Target: a GST C-terminal domain-containing protein from Ostreidae, possibly a single domain of it: FTQSHQVNMDELNSLASYLGVSSGKLVLDAKEQIPVLKAGNGLTVRGLVSVAKQLVRQSETQELKGTTAEERAAIDQWLEYRVVQVDRSLQEKDVSTVLRDTNAYLSHHVYFVGYQPTLADIILYLGLYRIFEDLTFMEKQKYVHVCRWFSNMQSLFADKMSKKHIAFQRNKIFSGTGH

Starting nanobody, numbered sequentially along the chain: QVQLVESGGGLVQAGGSLRLSCAVSGRTDSIKQMGWFRQAPGKEREFVATIIVDDGDTLYADSVKGRFTISRDTAKNMVFLQMNSLKIEDTALYYCAVSTTNPLSLDDLRESYKYWGQGTQVTVSS

This is the structural model for those sequences.
């Protein structure tokens, strides 16, 4: 198993691209397998959440971290959910729990926090991308709300992040034409 | 305009503690970050710690993580640096600084801070 998890590094580079900022000296710590953002003055920012928030601080879009104390707290909770639950979903039952819980939450919400996309949506889109790559059509039918949200997020983020669009719809039975 | 006055420096034995204070006055409603920097003789001024006003998040230089704690008193416009487990290499002139602008870039961290105090000396003896 030589394929180390480069996923957090690629995700943070995608975030930096979306924000229009440099990812600087972003490296993977060999011991703890976590992203580290280094500055030239001996400052380091360690971990997915801390680095993501620092990239936002370097950008023109500070509102992605929230504009009220309530929004900031809610965003921080979803960023922790990404680390604690999504990134630890290694087994099929853990993946199913994440999909079920996010699907239930999104049945009454368009975005994870508030009424516009935030860093919570970006980080969860990136974290769930790997899971959605492997979803079958039957599973997509089961989790209709999180699939709707993911499709919305990819329409907002995928092109700027150079990510492939994941299909959520079969060809219709009556579609005999070459659309 | 913003004015900064540091206090609390002094002589302390290695392993000891000091608490620095910085009183911030003037047009304080525009402050976005409050921080501490230090400069040892013959060295460049280096970042120590900052606190982000809007959300209370903190950043620390690796050399001080776990030993130093930045905090603020929002009602009094004060920022503090609690320095524990002091080492000889912590000897420096410590500056309080604030920024009134975003964004905050790690590459240009000193340039992001526009207002500076005159400094308070911390000397750690063996």
């Amino acid at each position: 198993f030589t394929q180390s998890h480069q996923v957090n590094m690629d995700e943070l580079n995608s975030l930096a691209s979306y924000l229009g900022v440099s990812s600087g000296k972003l490296v993977l710590d060999a011991k703890e397998q976590i992203p580290v953002l280094k500055a030239g003055n001996g400052l380091t920012v360690r971990g997915l959440v801390s680095v993501a928030k620092q990239l936002v601080r370097q950008s023109e879009t500070q509102e992605l971290k929230g504009t009220t104390a309530e929004e900031r707290a809610a965003i921080d909770q979803w960023l922790e959910y990404r680390v604690v639950q999504v990134d630890r979903s290694l087994q099929e039952k853990d993946v199913s729990t994440v999909l079920r819980d996010t699907n239930a939450y999104l049945s009454h919400h368009v975005y994870f926090v508030g009424y516009q996309p935030t860093l919570a949506d970006i980080i969860l889109y990136l974290g769930l991308y790997r899971i959605f790559e492997d979803l079958t059509f039957m599973e997509k039918q089961k989790y209709v709300h999180v699939c709707r949200w993911f499709s919305n997020m990819q329409s907002l983020f995928a092109d700027k992040m150079s990510k492939k669009h994941i299909a959520f719809q079969r060809n219709k039975i009556f579609s005999g034409t070459g659309h | 305009q913003v004015q900064l006055v540091e206090s609390g420096g002094g002589l302390v034995q290695a392993g000891g503690s000091l608490r620095l204070s910085c009183a911030v006055s003037g047009r304080t409603d525009s402050i976005k970050q409050m921080g501490w920097f230090r400069q040892a003789p013959g060295k460049e001024r280096e970042f120590v710690a900052t606190i982000i006003v809007d959300d209370g998040d903190t950043l620390y230089a690796d050399s001080v993580k776990g030993r130093f704690t930045i905090s603020r008193d929002t009602a009094k416009n004060m920022v503090f640096l609690q320095m524990n487990s002091l080492k000889i290499e912590d000897t420096a002139l410590y500056y309080c600084a604030v920024s009134t602008t975003n964004p905050l870039s790690l590459d240009d961290l000193r340039e992001s801070y526009k207002y500076w105090g005159q400094g308070t000396q911390v000397t750690v003896s063996s």

Every structure and effect reported here was predicted by computation, and none was measured.

## Candidate 1

Two binder residues were mutated, D to F at position 29 (CDR1) and N to Y at 102 (CDR3). D29 had no steady contact, while N102 packed on target Q62. Relative to the starting design, the first incumbent, predicted affinity was sharply lowered. No reliable pose emerged to explain why, and neither mutation was kept.

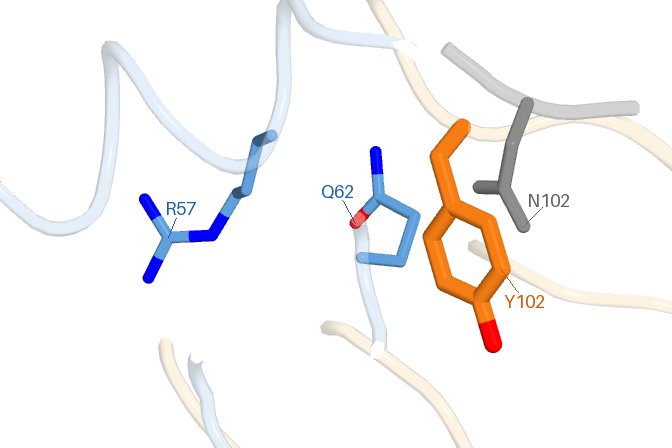
N to Y at 102, overlaid on the incumbent's pose near target R57 and Q62, with the old side chain gray, the new one orange and target residues blue. Each close-up shows one of several predicted models, with close polar atoms joined by dashes; only those that persist from model to model count as bonds in the text.

## Candidate 2

The mutations were D to N at position 55 (CDR2) and L to F at 109 (CDR3). D55 formed a salt bridge with target K65, and L109 grazed target N41 and L43. The model suggested that this variant might well bind far less tightly than the incumbent. Its placement was uncertain, though losing the charge that paired with K65 may have contributed.

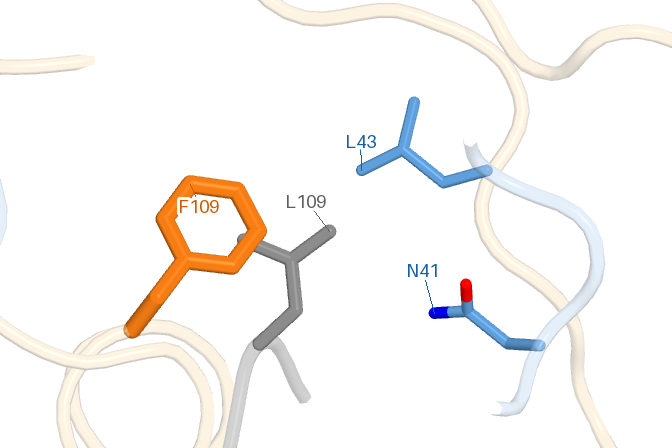
L to F at 109, overlaid on the incumbent's pose beside target N41 and L43.

## Candidate 3

CDR2 received D to E at position 54 and D to T at 57. The backbone of D54 hydrogen-bonded to target R72, and D57 bridged target K53 and R57. Computed binding strength shrank greatly, and the pose was unresolved. Threonine cannot form salt bridges, a plausible cost against this basic patch.

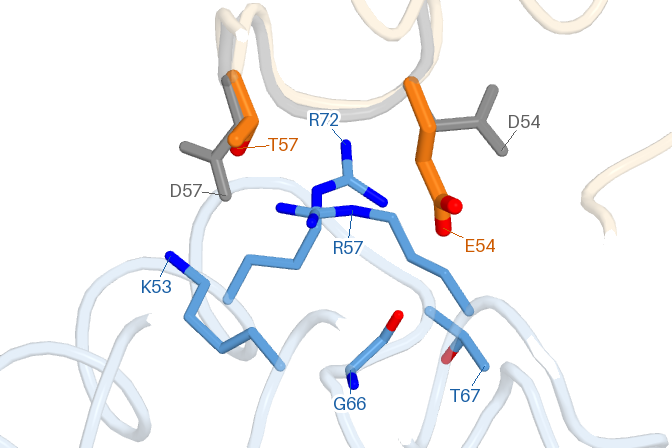
D to E at 54 and D to T at 57, overlaid on the incumbent's pose near target K53, R57 and R72.

## Candidate 4

Next came D to W at position 54, whose backbone bonded to target R72, with N to Y at 102, which rested on target Q62. Predicted affinity fell far below the incumbent's. Without a dependable pose, crowding by either large ring remained a guess.

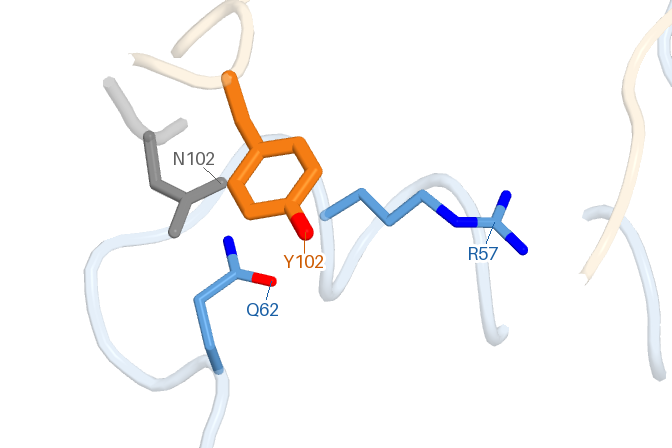
N to Y at 102, superposed on the incumbent's pose with target R57 and Q62.

## Candidate 5

CDR3 took P to R at position 103, S to N at 105 and L to E at 109. P103 packed on target Q58 and S59, S105 brushed Q58, and L109 brushed N41 and L43. This variant was expected to bind less tightly than the incumbent. The model could not place it confidently, so the cause stayed open.

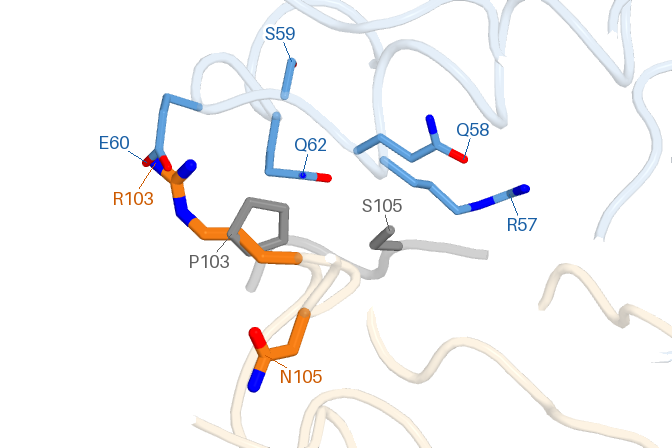
P to R at 103 and S to N at 105, overlaid on the incumbent's pose near target Q58, S59 and E60.

## Candidate 6

The mutations were I to R at position 52 (CDR2), which packed on target R57, and D to F at 57, which paired with target K53 and R57. Modelled binding weakened greatly, with no trustworthy pose. Adding a positive charge while removing a negative one probably suited this basic surface poorly.

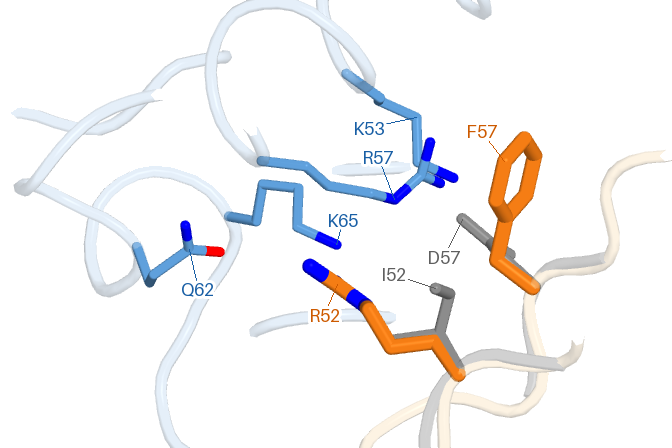
I to R at 52 and D to F at 57, overlaid on the incumbent's pose near target K53, R57 and K65.

## Candidate 7

This candidate combined D to W at position 57, L to E at 104 and L to F at 106. D57 bridged target K53 and R57. In CDR3, the L104 backbone bonded to target Q54 and R57, and L106 nestled against L37, A39, L43, V45 and Q54. Predicted affinity was much lower than the incumbent's. No clear pose formed, and with three contact sites changed, none could be singled out.

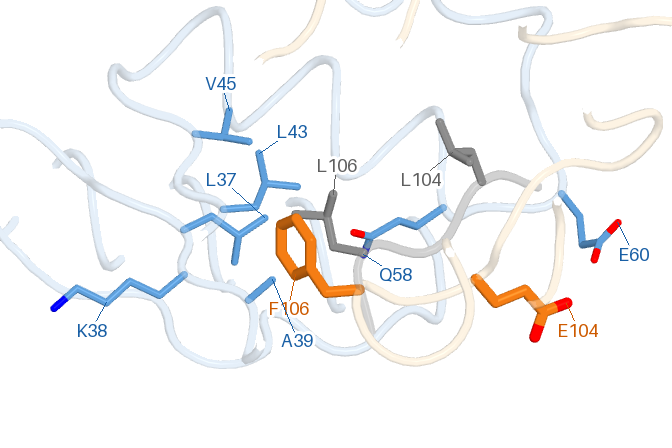
L to E at 104 and L to F at 106, overlaid on the incumbent's pose near target L37, L43, V45 and Q58.

## Candidate 8

D to W at position 54 was paired with P to L at 103. The old residues touched target R72 and the Q58–S59 pair, respectively. The variant was predicted to bind far less tightly, and its pose was uncertain. Sharing W54 with candidate 4 made that residue a suspect, although it was never tested alone.

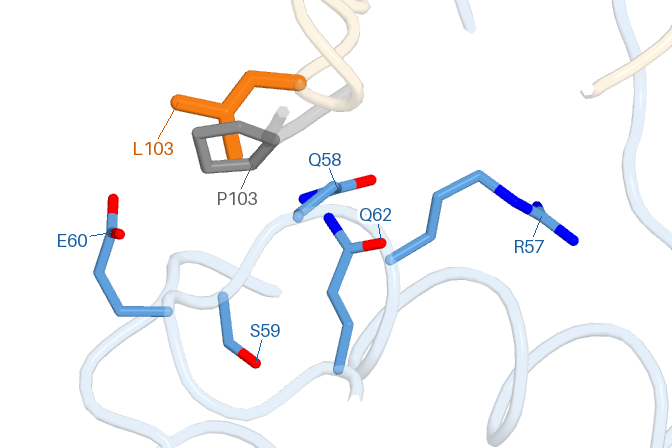
P to L at 103, with target R57, Q58, S59, E60 and Q62.

## Candidate 9

The mutations were L to D at position 59 (CDR2) and L to F at 109. Both leucines made only glancing contacts, L59 with target V45, Q54 and R57, and L109 with N41 and L43. Computed binding strength dropped steeply. No credible pose emerged, and such light contacts did not explain the loss. The starting design remained the incumbent.

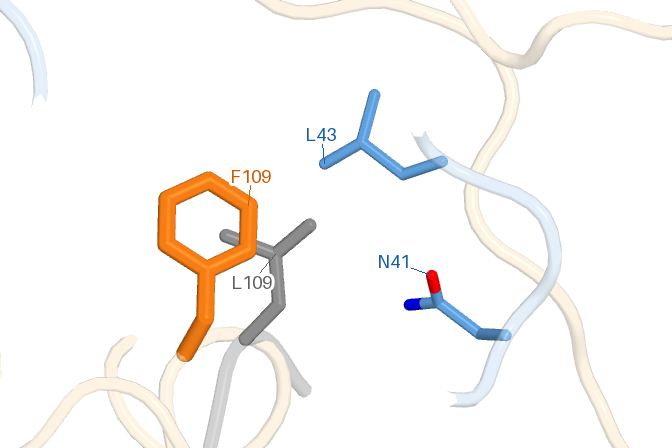
L to F at 109, superposed on the incumbent's pose with target N41 and L43.

## Candidate 10

Q to I at position 33 (CDR1) accompanied P to R at 103. Q33 had no steady contact, and P103 lay on target Q58 and S59. Relative to the incumbent, predicted affinity was raised.

R103 packed on Q58, hydrogen-bonded to its backbone and formed a salt bridge with target E60, while I33 stayed off the target. Reaching that acidic loop residue probably helped, although R103 had accompanied a loss in candidate 5 and an indirect effect of I33 was possible. Both mutations were carried forward.

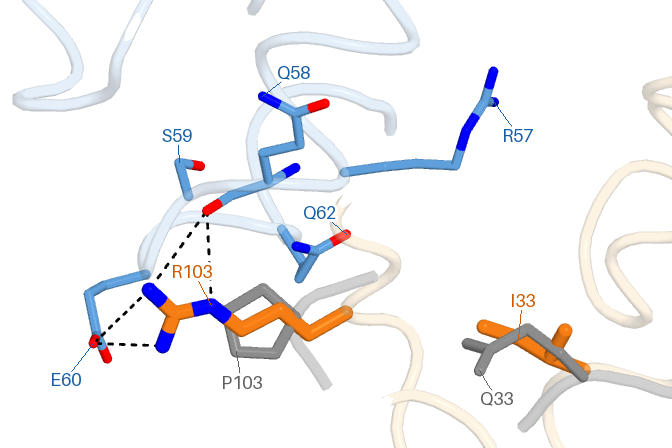
P to R at 103 and Q to I at 33, with target Q58, S59 and E60.

## Candidate 11

The mutations were I to F at position 52, which packed on target R57, and S to G at 99 (CDR3), which had no steady contact. The model suggested that this variant might well bind more tightly than the incumbent.

F52 still packed on R57, where an aromatic face can favor arginine's flat, charged group. Binder D54 gained a salt bridge with target K65, and binder D55 one with R57, while some framework contacts around target G42 to T44 faded. CDR2 may have seated better, though G99, still without contacts, could have acted through loop shape. Both mutations were kept.

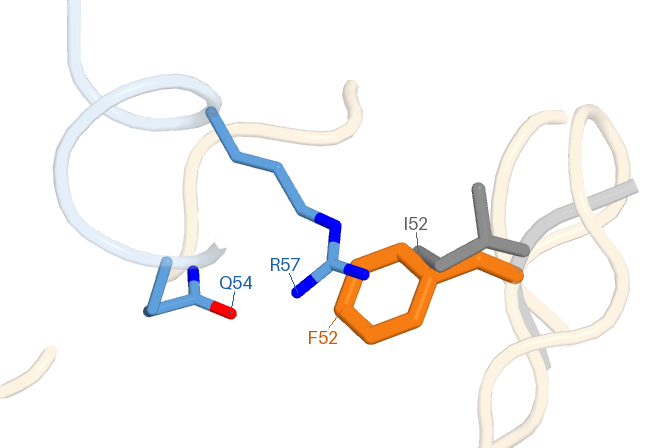
I to F at 52, beside target Q54 and R57.

## Candidate 12

CDR3 received N to D at position 102 and R to K at 110. N102 now packed on target R57 and hydrogen-bonded to Q62, and R110 grazed N41. Computed binding strength shrank. D102 kept the Q62 bond but lost the R57 packing, and K110 still grazed N41. These small changes gave no firm explanation, and the incumbent stayed.

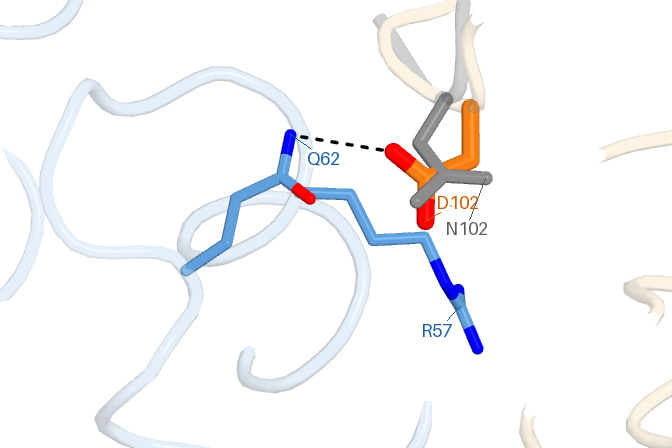
N to D at 102, beside target R57 and Q62.

## Candidate 13

The mutations were N to G at position 102, R to P at 103 and L to F at 109. N102 contacted target R57 and Q62, R103 engaged Q58, S59 and E60, and L109 packed on N41 and L43, with a backbone bond to N41. Predicted affinity was greatly lowered.

G102 scarcely reached Q62, P103 kept packing but lost the polar bonds, and F109 held only L43. Together these losses probably outweighed new contacts made by binder L104 and L106. Nothing was retained.

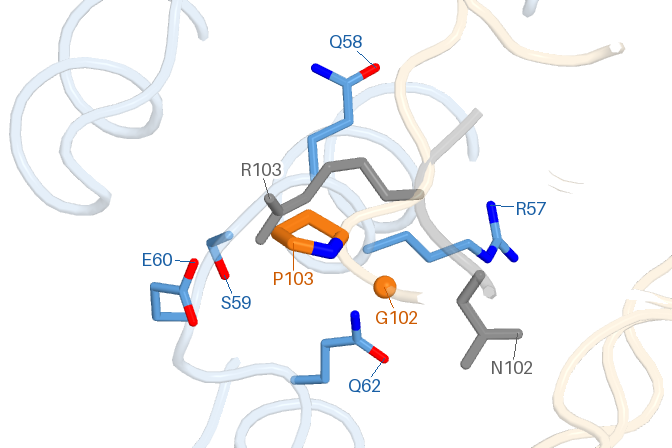
N to G at 102 and R to P at 103, with target R57, Q58, E60 and Q62.

## Candidate 14

L to F at position 104 came with E to A at 111, both in CDR3. L104 packed on target Q54 and bonded through its backbone to Q58, while E111 had no steady contact. The variant was expected to bind less tightly than the incumbent. F104 only skimmed target L43, Q54 and Q58, and A111 made no steady contact. The ring may have fitted less snugly than leucine, and the pair was dropped.

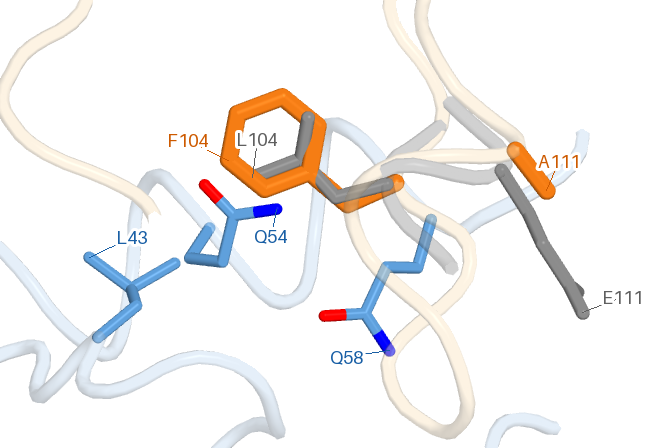
L to F at 104 and E to A at 111, with target L43, Q54 and Q58.

## Candidate 15

The mutations were D to W at position 55, N to S at 102 and R to Y at 103. D55 bridged target R57 and K65, N102 touched R57 and Q62, and R103 engaged Q58 through E60. Modelled binding strength grew.

W55 spread across target K53, R57, K65, R72, I75, D76 and L119, and hydrogen-bonded to the R72 backbone. S102 packed on R57 and bonded to K65, while Y103 kept only Q58 packing. The indole's broad contact with hydrophobic residues and long basic side chains probably repaid the lost salt bridges, especially as binder D54 now also paired with R57. The mutations were not separated, and all three were carried forward.

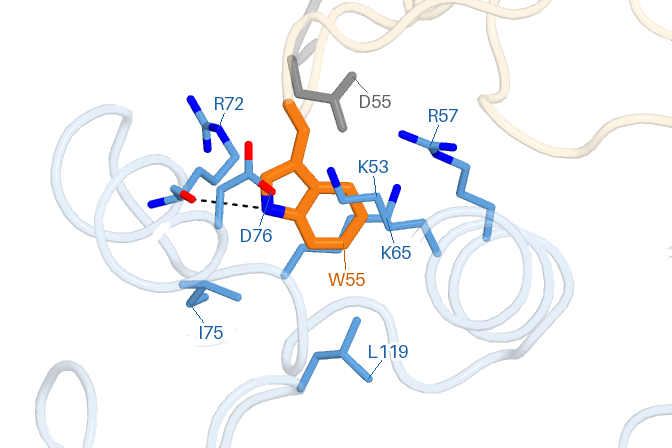
D to W at 55, among target K53, R57, K65, R72, I75, D76 and L119.

## Candidate 16

F to L at position 52 and D to H at 57 altered two partners of target R57, one packing on it and the other forming a salt bridge. Relative to the incumbent, predicted affinity was sharply lowered. The pose was unreliable, but removing both ring and charge plausibly loosened the hold on that arginine. Neither mutation was kept.

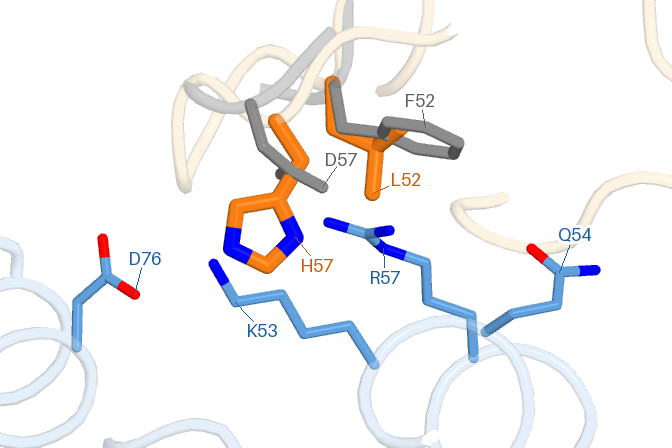
F to L at 52 and D to H at 57, overlaid on the incumbent's pose near target K53, Q54 and R57.

## Candidate 17

The mutations were L to E at position 59, which packed on target L43 and V45, and Y to P at 103, which packed on Q58. The model suggested that this variant might well bind more tightly than the incumbent.

E59 kept the V45 packing and hydrogen-bonded to the target R46 backbone. P103 rested on Q58 and S59, binder L104 made a backbone bond to target R57, and binder D107 bonded to K25, while binder D62 lost its hydrogen bonds. Glutamate's reach may have helped, as may proline's stiffening of CDR3, though proline had accompanied a loss in candidate 13. Both were kept.

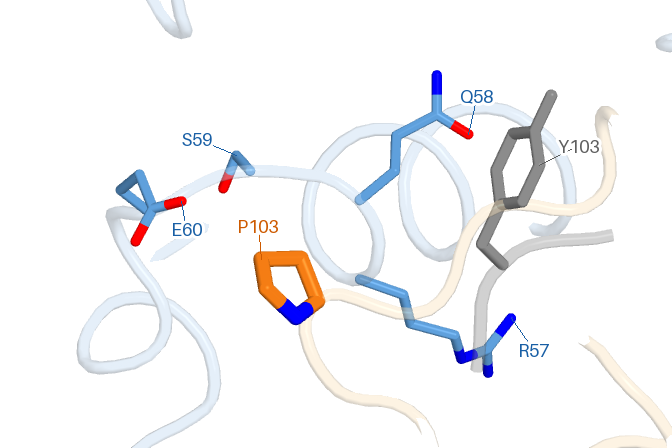
Y to P at 103, with the earlier binder overlaid on the new pose near target R57, Q58, S59 and E60.

## Candidate 18

CDR2 received F to W at position 52, D to S at 54 and D to W at 57. All three old residues contacted target R57, and D54 also engaged K65 and R72. Computed binding strength shrank greatly.

The binder adopted a different pose, with W52 on target A104 and Y105, W57 on W78, Y81, D101 and Y105, and S54 without steady contact. Losing both acids while adding bulk probably spoiled the fit to the basic patch. The incumbent stayed.

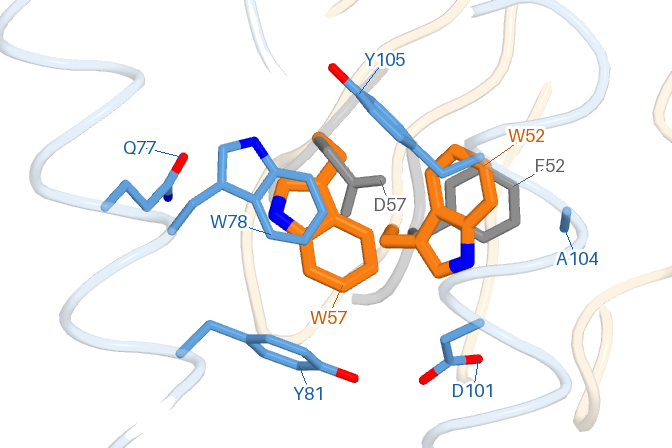
F to W at 52 and D to W at 57, with the earlier binder overlaid on the new pose near target W78, Y81, A104 and Y105.

## What the target favors

Candidate 17 was the best design, with a confidently modelled interface and predicted binding far stronger than the start's. It carried Q to I at 33, I to F at 52, D to W at 55, L to E at 59, S to G at 99 and N to S at 102.

Final sequence: QVQLVESGGGLVQAGGSLRLSCAVSGRTDSIKIMGWFRQAPGKEREFVATIFVDWGDTEYADSVKGRFTISRDTAKNMVFLQMNSLKIEDTALYYCAVGTTSPLSLDDLRESYKYWGQGTQVTVSS

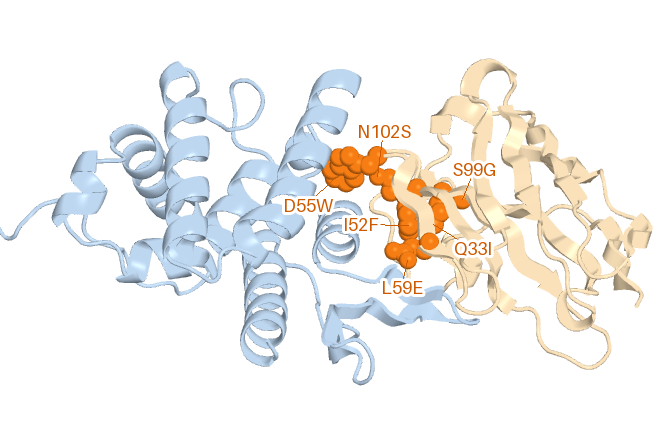
The whole final complex, with the target pale blue, the binder pale orange and side chains that differ from the start as orange spheres.

The predictions favored a CDR2 built around target R57 and K65: phenylalanine at binder position 52, aspartates at 54 and 57, and tryptophan at 55 filling the adjacent surface. Glutamate at 59 suited target V45 and the R46 backbone.

In CDR3, they favored leucines at 104 and 106 against target Q54 and R57, aspartate at 107 pairing with K25, and leucine at 109 on G40 and N41. Position 103 was less strict, with proline, arginine and tyrosine each appearing in an improved design. Framework R45 and F47 added backbone bonds to target N41.

The predictions argued against replacing binder D54 or D57, placing arginine at 52, or putting phenylalanine at 104, 106 or 109. Because mutations always came in groups, these were patterns rather than isolated effects.